Engineer: The target is an ATP-cone domain-containing protein from candidate phyla bacteria, and the binder is a 65-residue minibinder.

Target sequence: MTHVVKASGAIQNYSAEKHRRSIQRSLYAVHVKAAVAHEITDKILHACHSWRENKAEVTTLDLKTFTIKQLTHYDKDAAMVYKKHKDIW

Starting binder: MSEELREAIIYIFRLLAREAKDELEYYKKAQSVIEYYEDNGYISSDEYVELVFEMTDVYDDYINQ

Folding the sequences together gives this model.
């Protein structure tokens, strides 16, 4: 189980569902159609699983940076929205 | 956006969540609803984004009850 370490020092378990919703919201916000948004989100979560599976902990900054980099590959406007949103962790 | 319009749209989301066969069907329909309201000038782009958050919150609340 990957833990997310917040800037405050607080620790929370990684939640794929919270992460999924945060990514989907950014894609919906830039009018990506739901079917495409779900495909992109699934690919990002899959890449995230591979990136984090050997890590006991990641920071919220690590997770945000990874997610922005992935989103930039698919939709630069969604990546910018994600960058500007409040941290979900 | 008026509180009455916001409440009506959230009510529509709840109906769509109840009737949808799966998550994708819900989001296709719910997103189409708020795009309709934005496209026709009933809500602003900022209000569209606010309703995106409501759209995801309504569905998550529904599946977790």

Where is the site?

Analyst: Mainly on the target's helical residues R21, R25, Y28, A29, A34 and H38 and its loop from H31 to K33, facing binder helices 2 and 3. All structures and binding effects here are computed, not measured.

Engineer: Binder E38, in helix 2, hydrogen-bonds to target H31. Should E38Y be avoided?

Analyst: Yes, predicted binding drops. The tyrosine packs against target H31 without the hydrogen bond, and binder E35 loses its salt bridge to target K33. Packing apparently doesn't repay those polar losses.

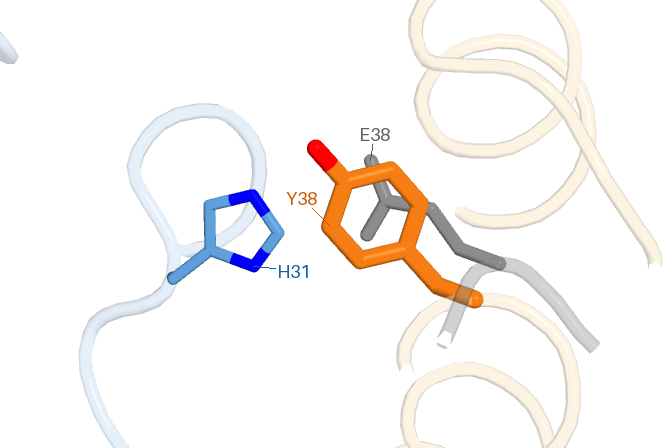
E38Y beside target H31, with the old side chain gray, the new one orange and the target blue. Here and below, any dashes link polar atoms that lie close in one sampled model; the text counts only contacts that most of the models share.

Engineer: Binder L24, in helix 2, rests on target A34, A35 and H38. Is L24E worth synthesizing if my goal is tighter predicted binding?

Analyst: No, it is expected to bind far worse. Glutamate only grazes target A35 and H38. A charge likely suits this largely nonpolar patch poorly.

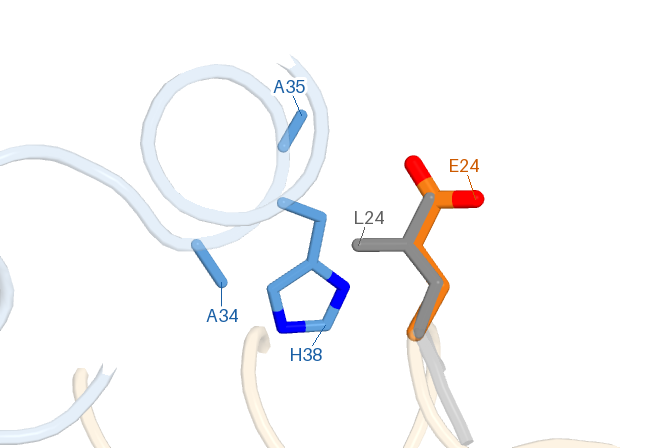
L24E with target A34, A35 and H38.

Engineer: Binder Q31 hydrogen-bonds to the backbone of target V32 and A34, while binder E35 touches target H31 and pairs with K33. Is the Q31M, E35L variant expected to be a poorer binder?

Analyst: Yes, it is predicted to be poorer. Methionine lies against target Y28 and leucine against H31, but neither can replace the polar bonds, which the loop seems to favor.

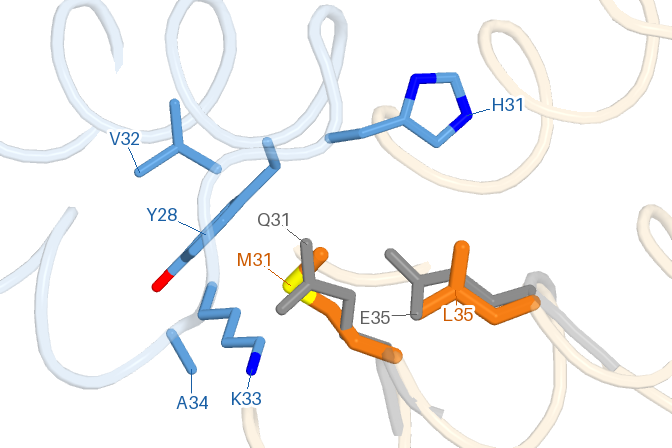
Q31M and E35L with target Y28 and H31 through A34.

Engineer: In helix 3, binder M55 leans on target Y28, and binder I63 brushes target R21. What is the net effect of M55Y with I63Q?

Analyst: A large predicted loss, with no reliable binding pose. A rigid ring may fit against target Y28 less well than flexible methionine, though either mutation could be responsible.

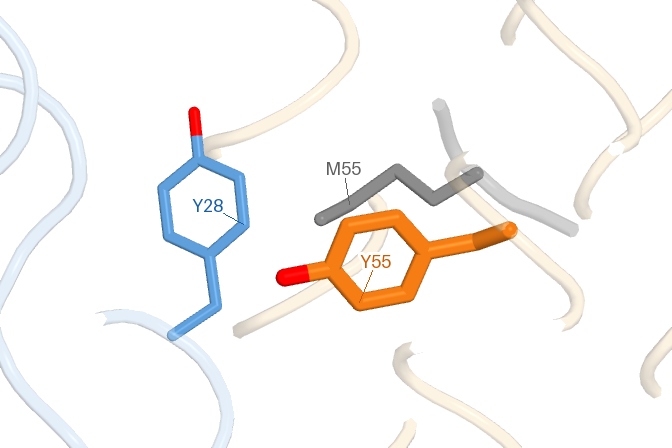
M55Y beside target Y28.

Engineer: Binder Y11, in helix 1, has no lasting target contact, and binder D60, in helix 3, forms a salt bridge with target R21. Does Y11S with D60A weaken the predicted hold?

Analyst: No, the modelled hold becomes firmer, and this becomes the working design. Serine has no steady contact either, and alanine still touches target R21. Binder E23 gains a hydrogen bond to target Q24, and binder K28 meets target A34. The salt bridge looks dispensable, but neither mutation can be credited alone.

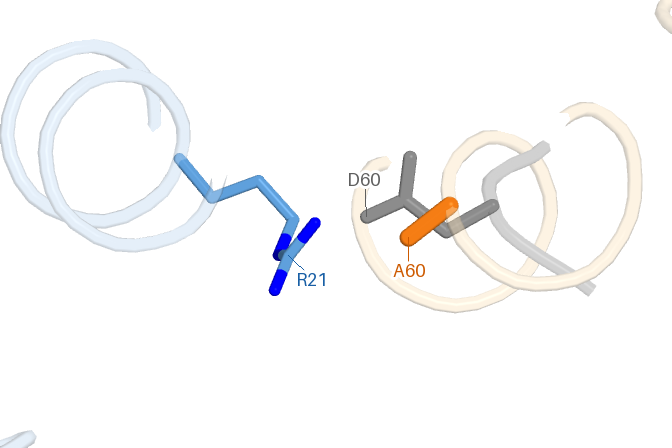
D60A beside target R21.

Engineer: Binder L24 now contacts target A34 and H38, and binder M55 contacts target Y28. Should L24V with M55R be avoided?

Analyst: Yes, predicted binding falls sharply, and no convincing pose emerges. Valine may be too short, or arginine too polar for its spot.

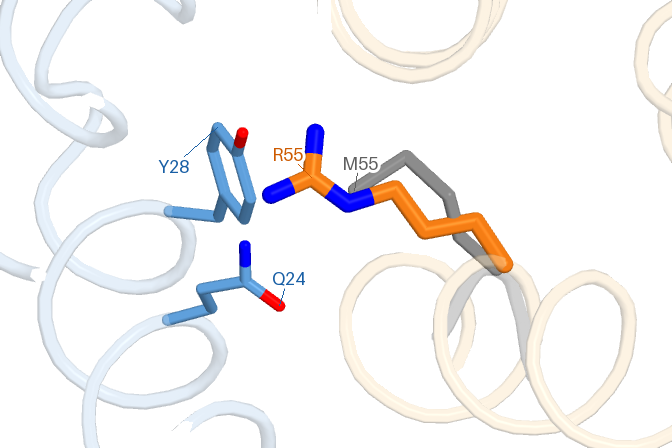
M55R, overlaid on the earlier pose, with target Q24 and Y28.

Engineer: Binder V52, in helix 3, sits against target R25 and Y28. Is V52H worth making?

Analyst: No, it is expected to bind much worse. Histidine keeps only target Y28, the binder shifts, and binder L24 loses its packing. The site seems too tight for a polar ring.

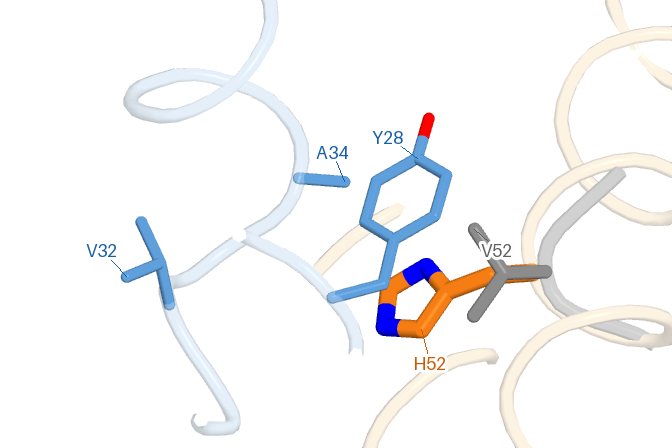
V52H with target Y28, V32 and A34, the old binder overlaid on the new pose.

Engineer: Binder Q31 bonds to the target loop's backbone and touches target Y28 and K33, while binder V52 meets target R25 and Y28. Is Q31S with V52N modelled as a poorer binder?

Analyst: Yes, far poorer in the prediction, with no dependable pose. Serine probably cannot reach the backbone, and asparagine puts a polar group into a nonpolar contact. Either could matter.

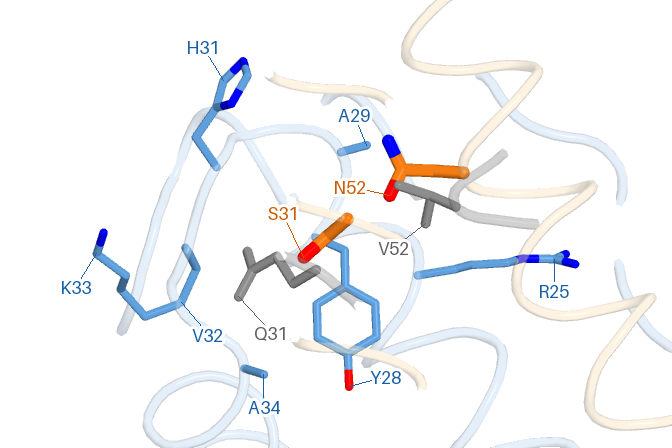
V52N and Q31S with target R25, Y28, A29 and H31 through A34.

Engineer: Binder E23, in helix 2, hydrogen-bonds to target Q24, and binder V49, in helix 3, touches target A29. What do E23S and V49A do overall?

Analyst: They bring a large predicted loss. The pose moves, serine only skims target H38, and alanine has no stable contact. Shortening both side chains plausibly removes support at opposite ends of the site.

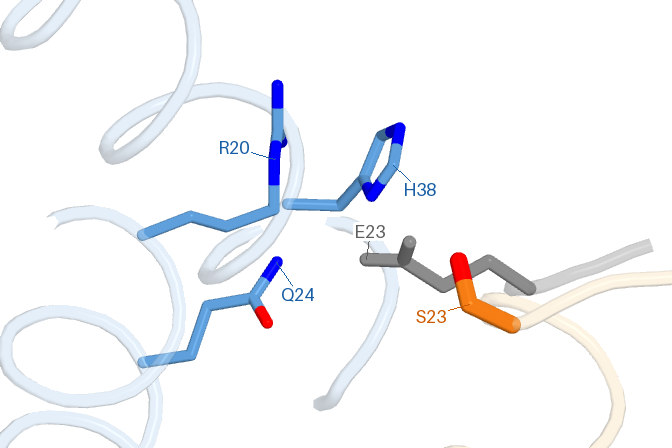
E23S with target R20, Q24 and H38.

Engineer: Binder T56, in helix 3, packs against target R25 and hydrogen-bonds to it. Does T56I loosen the computed grip?

Analyst: No, the predicted grip tightens, so T56I joins the working design. Isoleucine contacts target R21, Q24 and R25, although binder V52 loses R25. Those long polar side chains have hydrocarbon stems, and covering them seems to be worth more than the hydrogen bond.

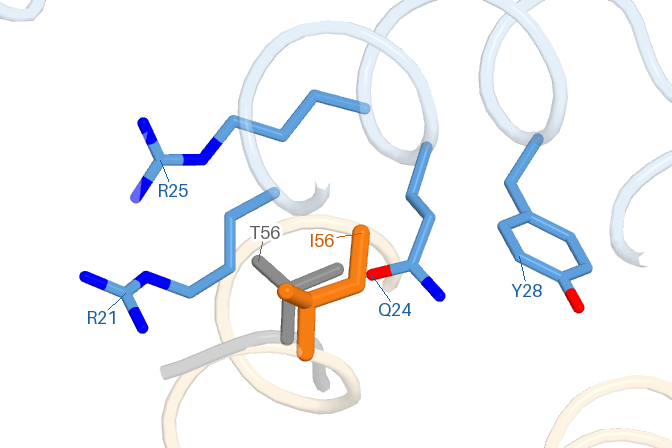
T56I with target R21, Q24, R25 and Y28.

Engineer: Again take binder L24, on target A34 and H38, and binder M55, on target Y28. Should L24Y with M55I be avoided?

Analyst: Yes, computed binding drops steeply, leaving no trustworthy pose. Tyrosine may crowd the patch, or branched isoleucine may lack methionine's reach.

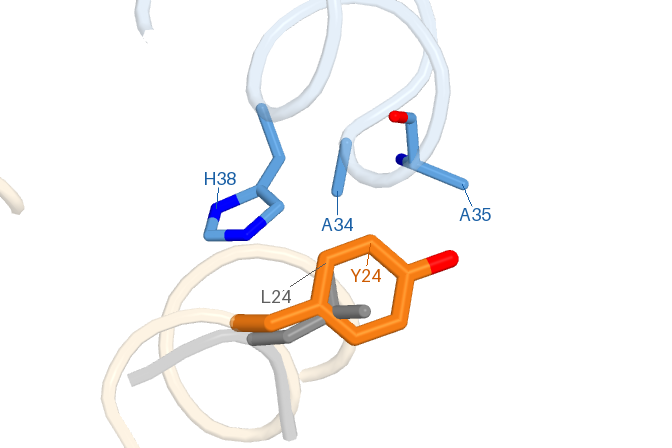
L24Y, overlaid on the earlier pose, with target A34, A35 and H38.

Engineer: Staying with binder L24 and its contacts to target A34 and H38, is L24P alone worth synthesizing?

Analyst: No, it is predicted to bind far worse. Proline scarcely reaches target A34, and binder Y27, K28 and Q31 each lose a contact. Besides removing leucine's packing, proline probably disturbs helix 2, since it lacks a backbone NH.

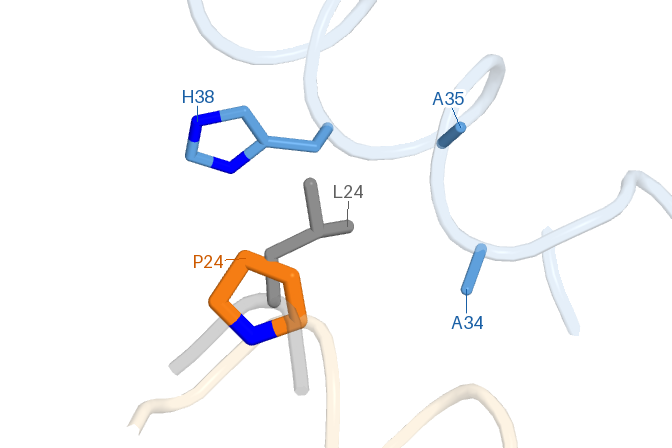
L24P with target A34, A35 and H38.

Engineer: Binder Y27, in helix 2, lies against target Q24 and Y28, and binder I56 against target R21, Q24 and R25. Is Y27F with I56V expected to be a poorer binder?

Analyst: No, it is a better predicted binder, and both mutations enter the working design. Phenylalanine keeps the ring's contacts, and valine keeps target R21 and R25. Binder E23 regains a salt bridge to target R21 that it had at the start, and binder V52 reaches target A29. Slightly smaller side chains may let the helices settle better, though their shares are unknown.

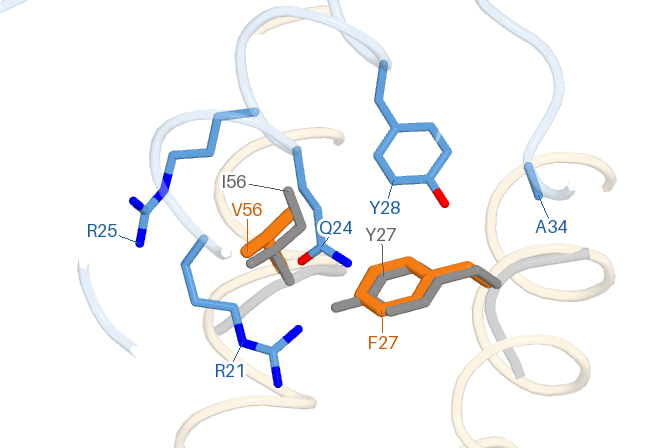
I56V and Y27F with target R21, Q24, R25, Y28 and A34.

Engineer: Binder Q31 still bonds to the backbone of target V32 and A34, and binder V49 touches target A29. What is the net effect of Q31Y with V49W?

Analyst: A heavy predicted loss, without a credible pose. Tyrosine is unlikely to reproduce glutamine's backbone bonds, and either large ring could obstruct the fit.

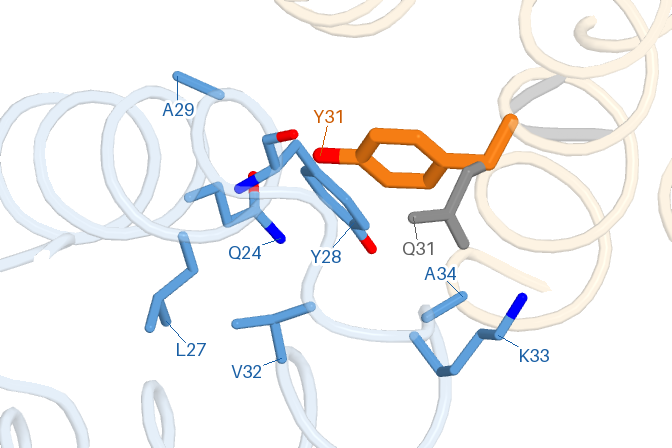
Q31Y, overlaid on the earlier pose, with target Y28, V32, K33 and A34.

Engineer: Binder E23 pairs with target R21 and bonds to Q24, while binder V52 contacts target Y28 and A29. Does E23M with V52T reduce the predicted hold?

Analyst: Yes, the modelled hold weakens. Methionine rests on target R20 instead, threonine keeps only target Y28, and binder Y48 loses its hydrogen bond to that residue's backbone. The lost charge pair, the added hydroxyl or both may be the cause.

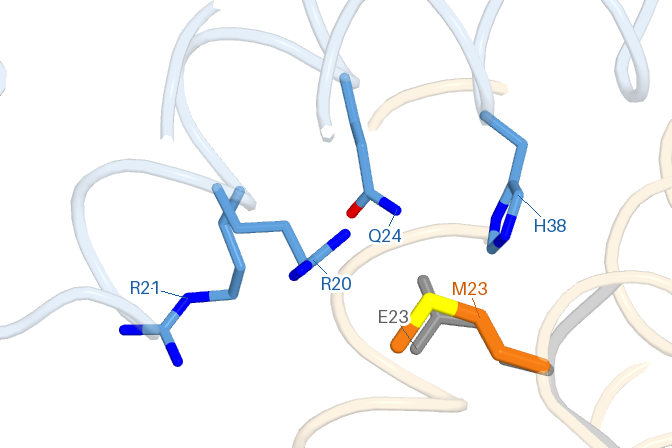
E23M with target R20, R21, Q24 and H38.

Engineer: Binder E38 bonds to target H31, and binder F53, in helix 3, packs against target R25 and H85. Should E38Y with F53D be avoided?

Analyst: Not necessarily; it is predicted to be about neutral, and the working design stays. Tyrosine lies against target H31, which gains hydrogen bonds from binder E35 and Y48, and aspartate forms a salt bridge with target R25. Binder V49 and V52 lose target A29. The new bridge might offset the cost E38Y showed in the first round, but the surrounding design has changed too.

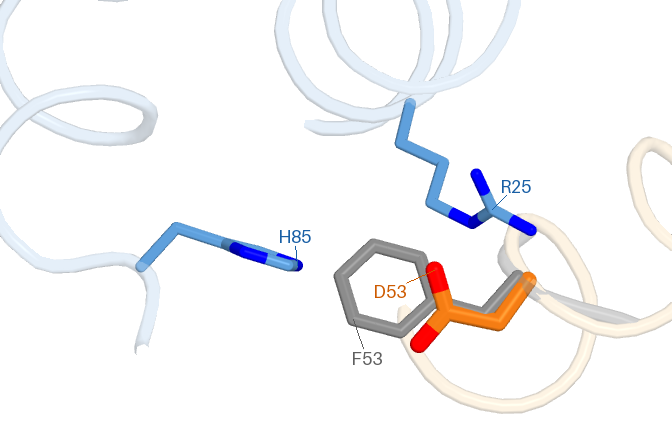
F53D with target R25 and H85.

Engineer: Binder E23 engages target R21 and Q24, and binder D57, in helix 3, pairs with target R25. Is E23V with D57F worth making?

Analyst: No, it is expected to bind much worse, and no pose is well supported. Both arginines lose a salt-bridge partner at once, which may explain it.

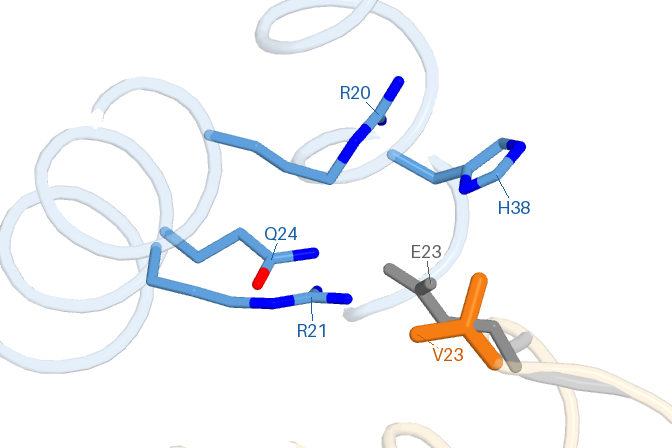
E23V, overlaid on the earlier pose, with target R20, R21, Q24 and H38.

Engineer: Take binder E23, with those same bonds, and binder F27, against target Q24 and Y28. Is E23S with F27Q predicted to be a poorer binder?

Analyst: Yes, far poorer as modelled. Glutamine hydrogen-bonds to target Q24, Y28 and H38, but serine hardly meets target H38, and binder D57 loses its bridge to target R25. The new bonds apparently cannot make up for the lost ring and charge pairs.

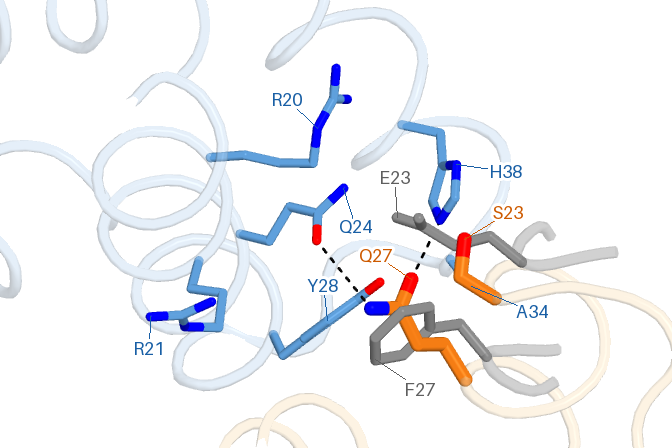
F27Q and E23S with target R21, Q24, Y28 and H38.

Engineer: Which design comes out best?

Analyst: The one carrying Y11S, Y27F, T56V and D60A. It is predicted to bind far better than the start, with a confidently modelled interface.

Final binder: MSEELREAIISIFRLLAREAKDELEYFKKAQSVIEYYEDNGYISSDEYVELVFEMVDVYADYINQ

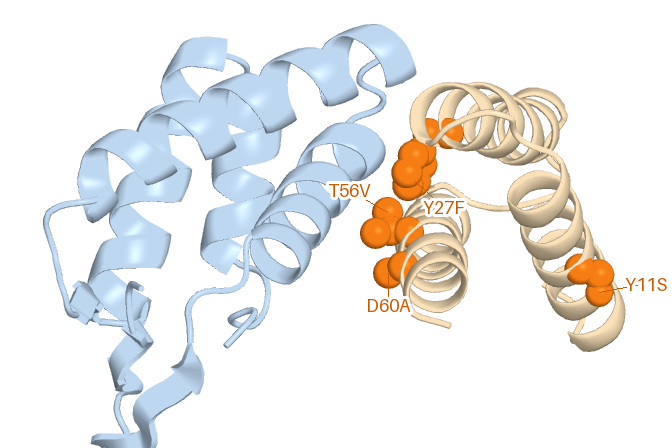
The final complex, target pale blue and binder pale orange, with side chains that differ from the start as orange spheres.

Engineer: What does this target want from a binder?

Analyst: The predictions favor a snug nonpolar center. That means binder L24 on target A34 and H38, binder F27, V52 and M55 around target Y28, and binder V49 on target A29. At binder position 56, they favor valine or isoleucine against the stems of target R21 and R25.

Around that center, they favor specific polar partners: binder Q31 and Y48 for the target's backbone, binder E35 and E38 for target K33 and H31, and binder E23 and D57 for target R21 and R25. Binder position 60 needs no charge, and 53 may accept either a ring or an acid.

They disfavor charge or proline at binder position 24 and histidine at 52. Variants replacing binder E23, Q31, V49, M55 or D57 also fare worse in the predictions, but always with a second mutation, so those preferences are less certain.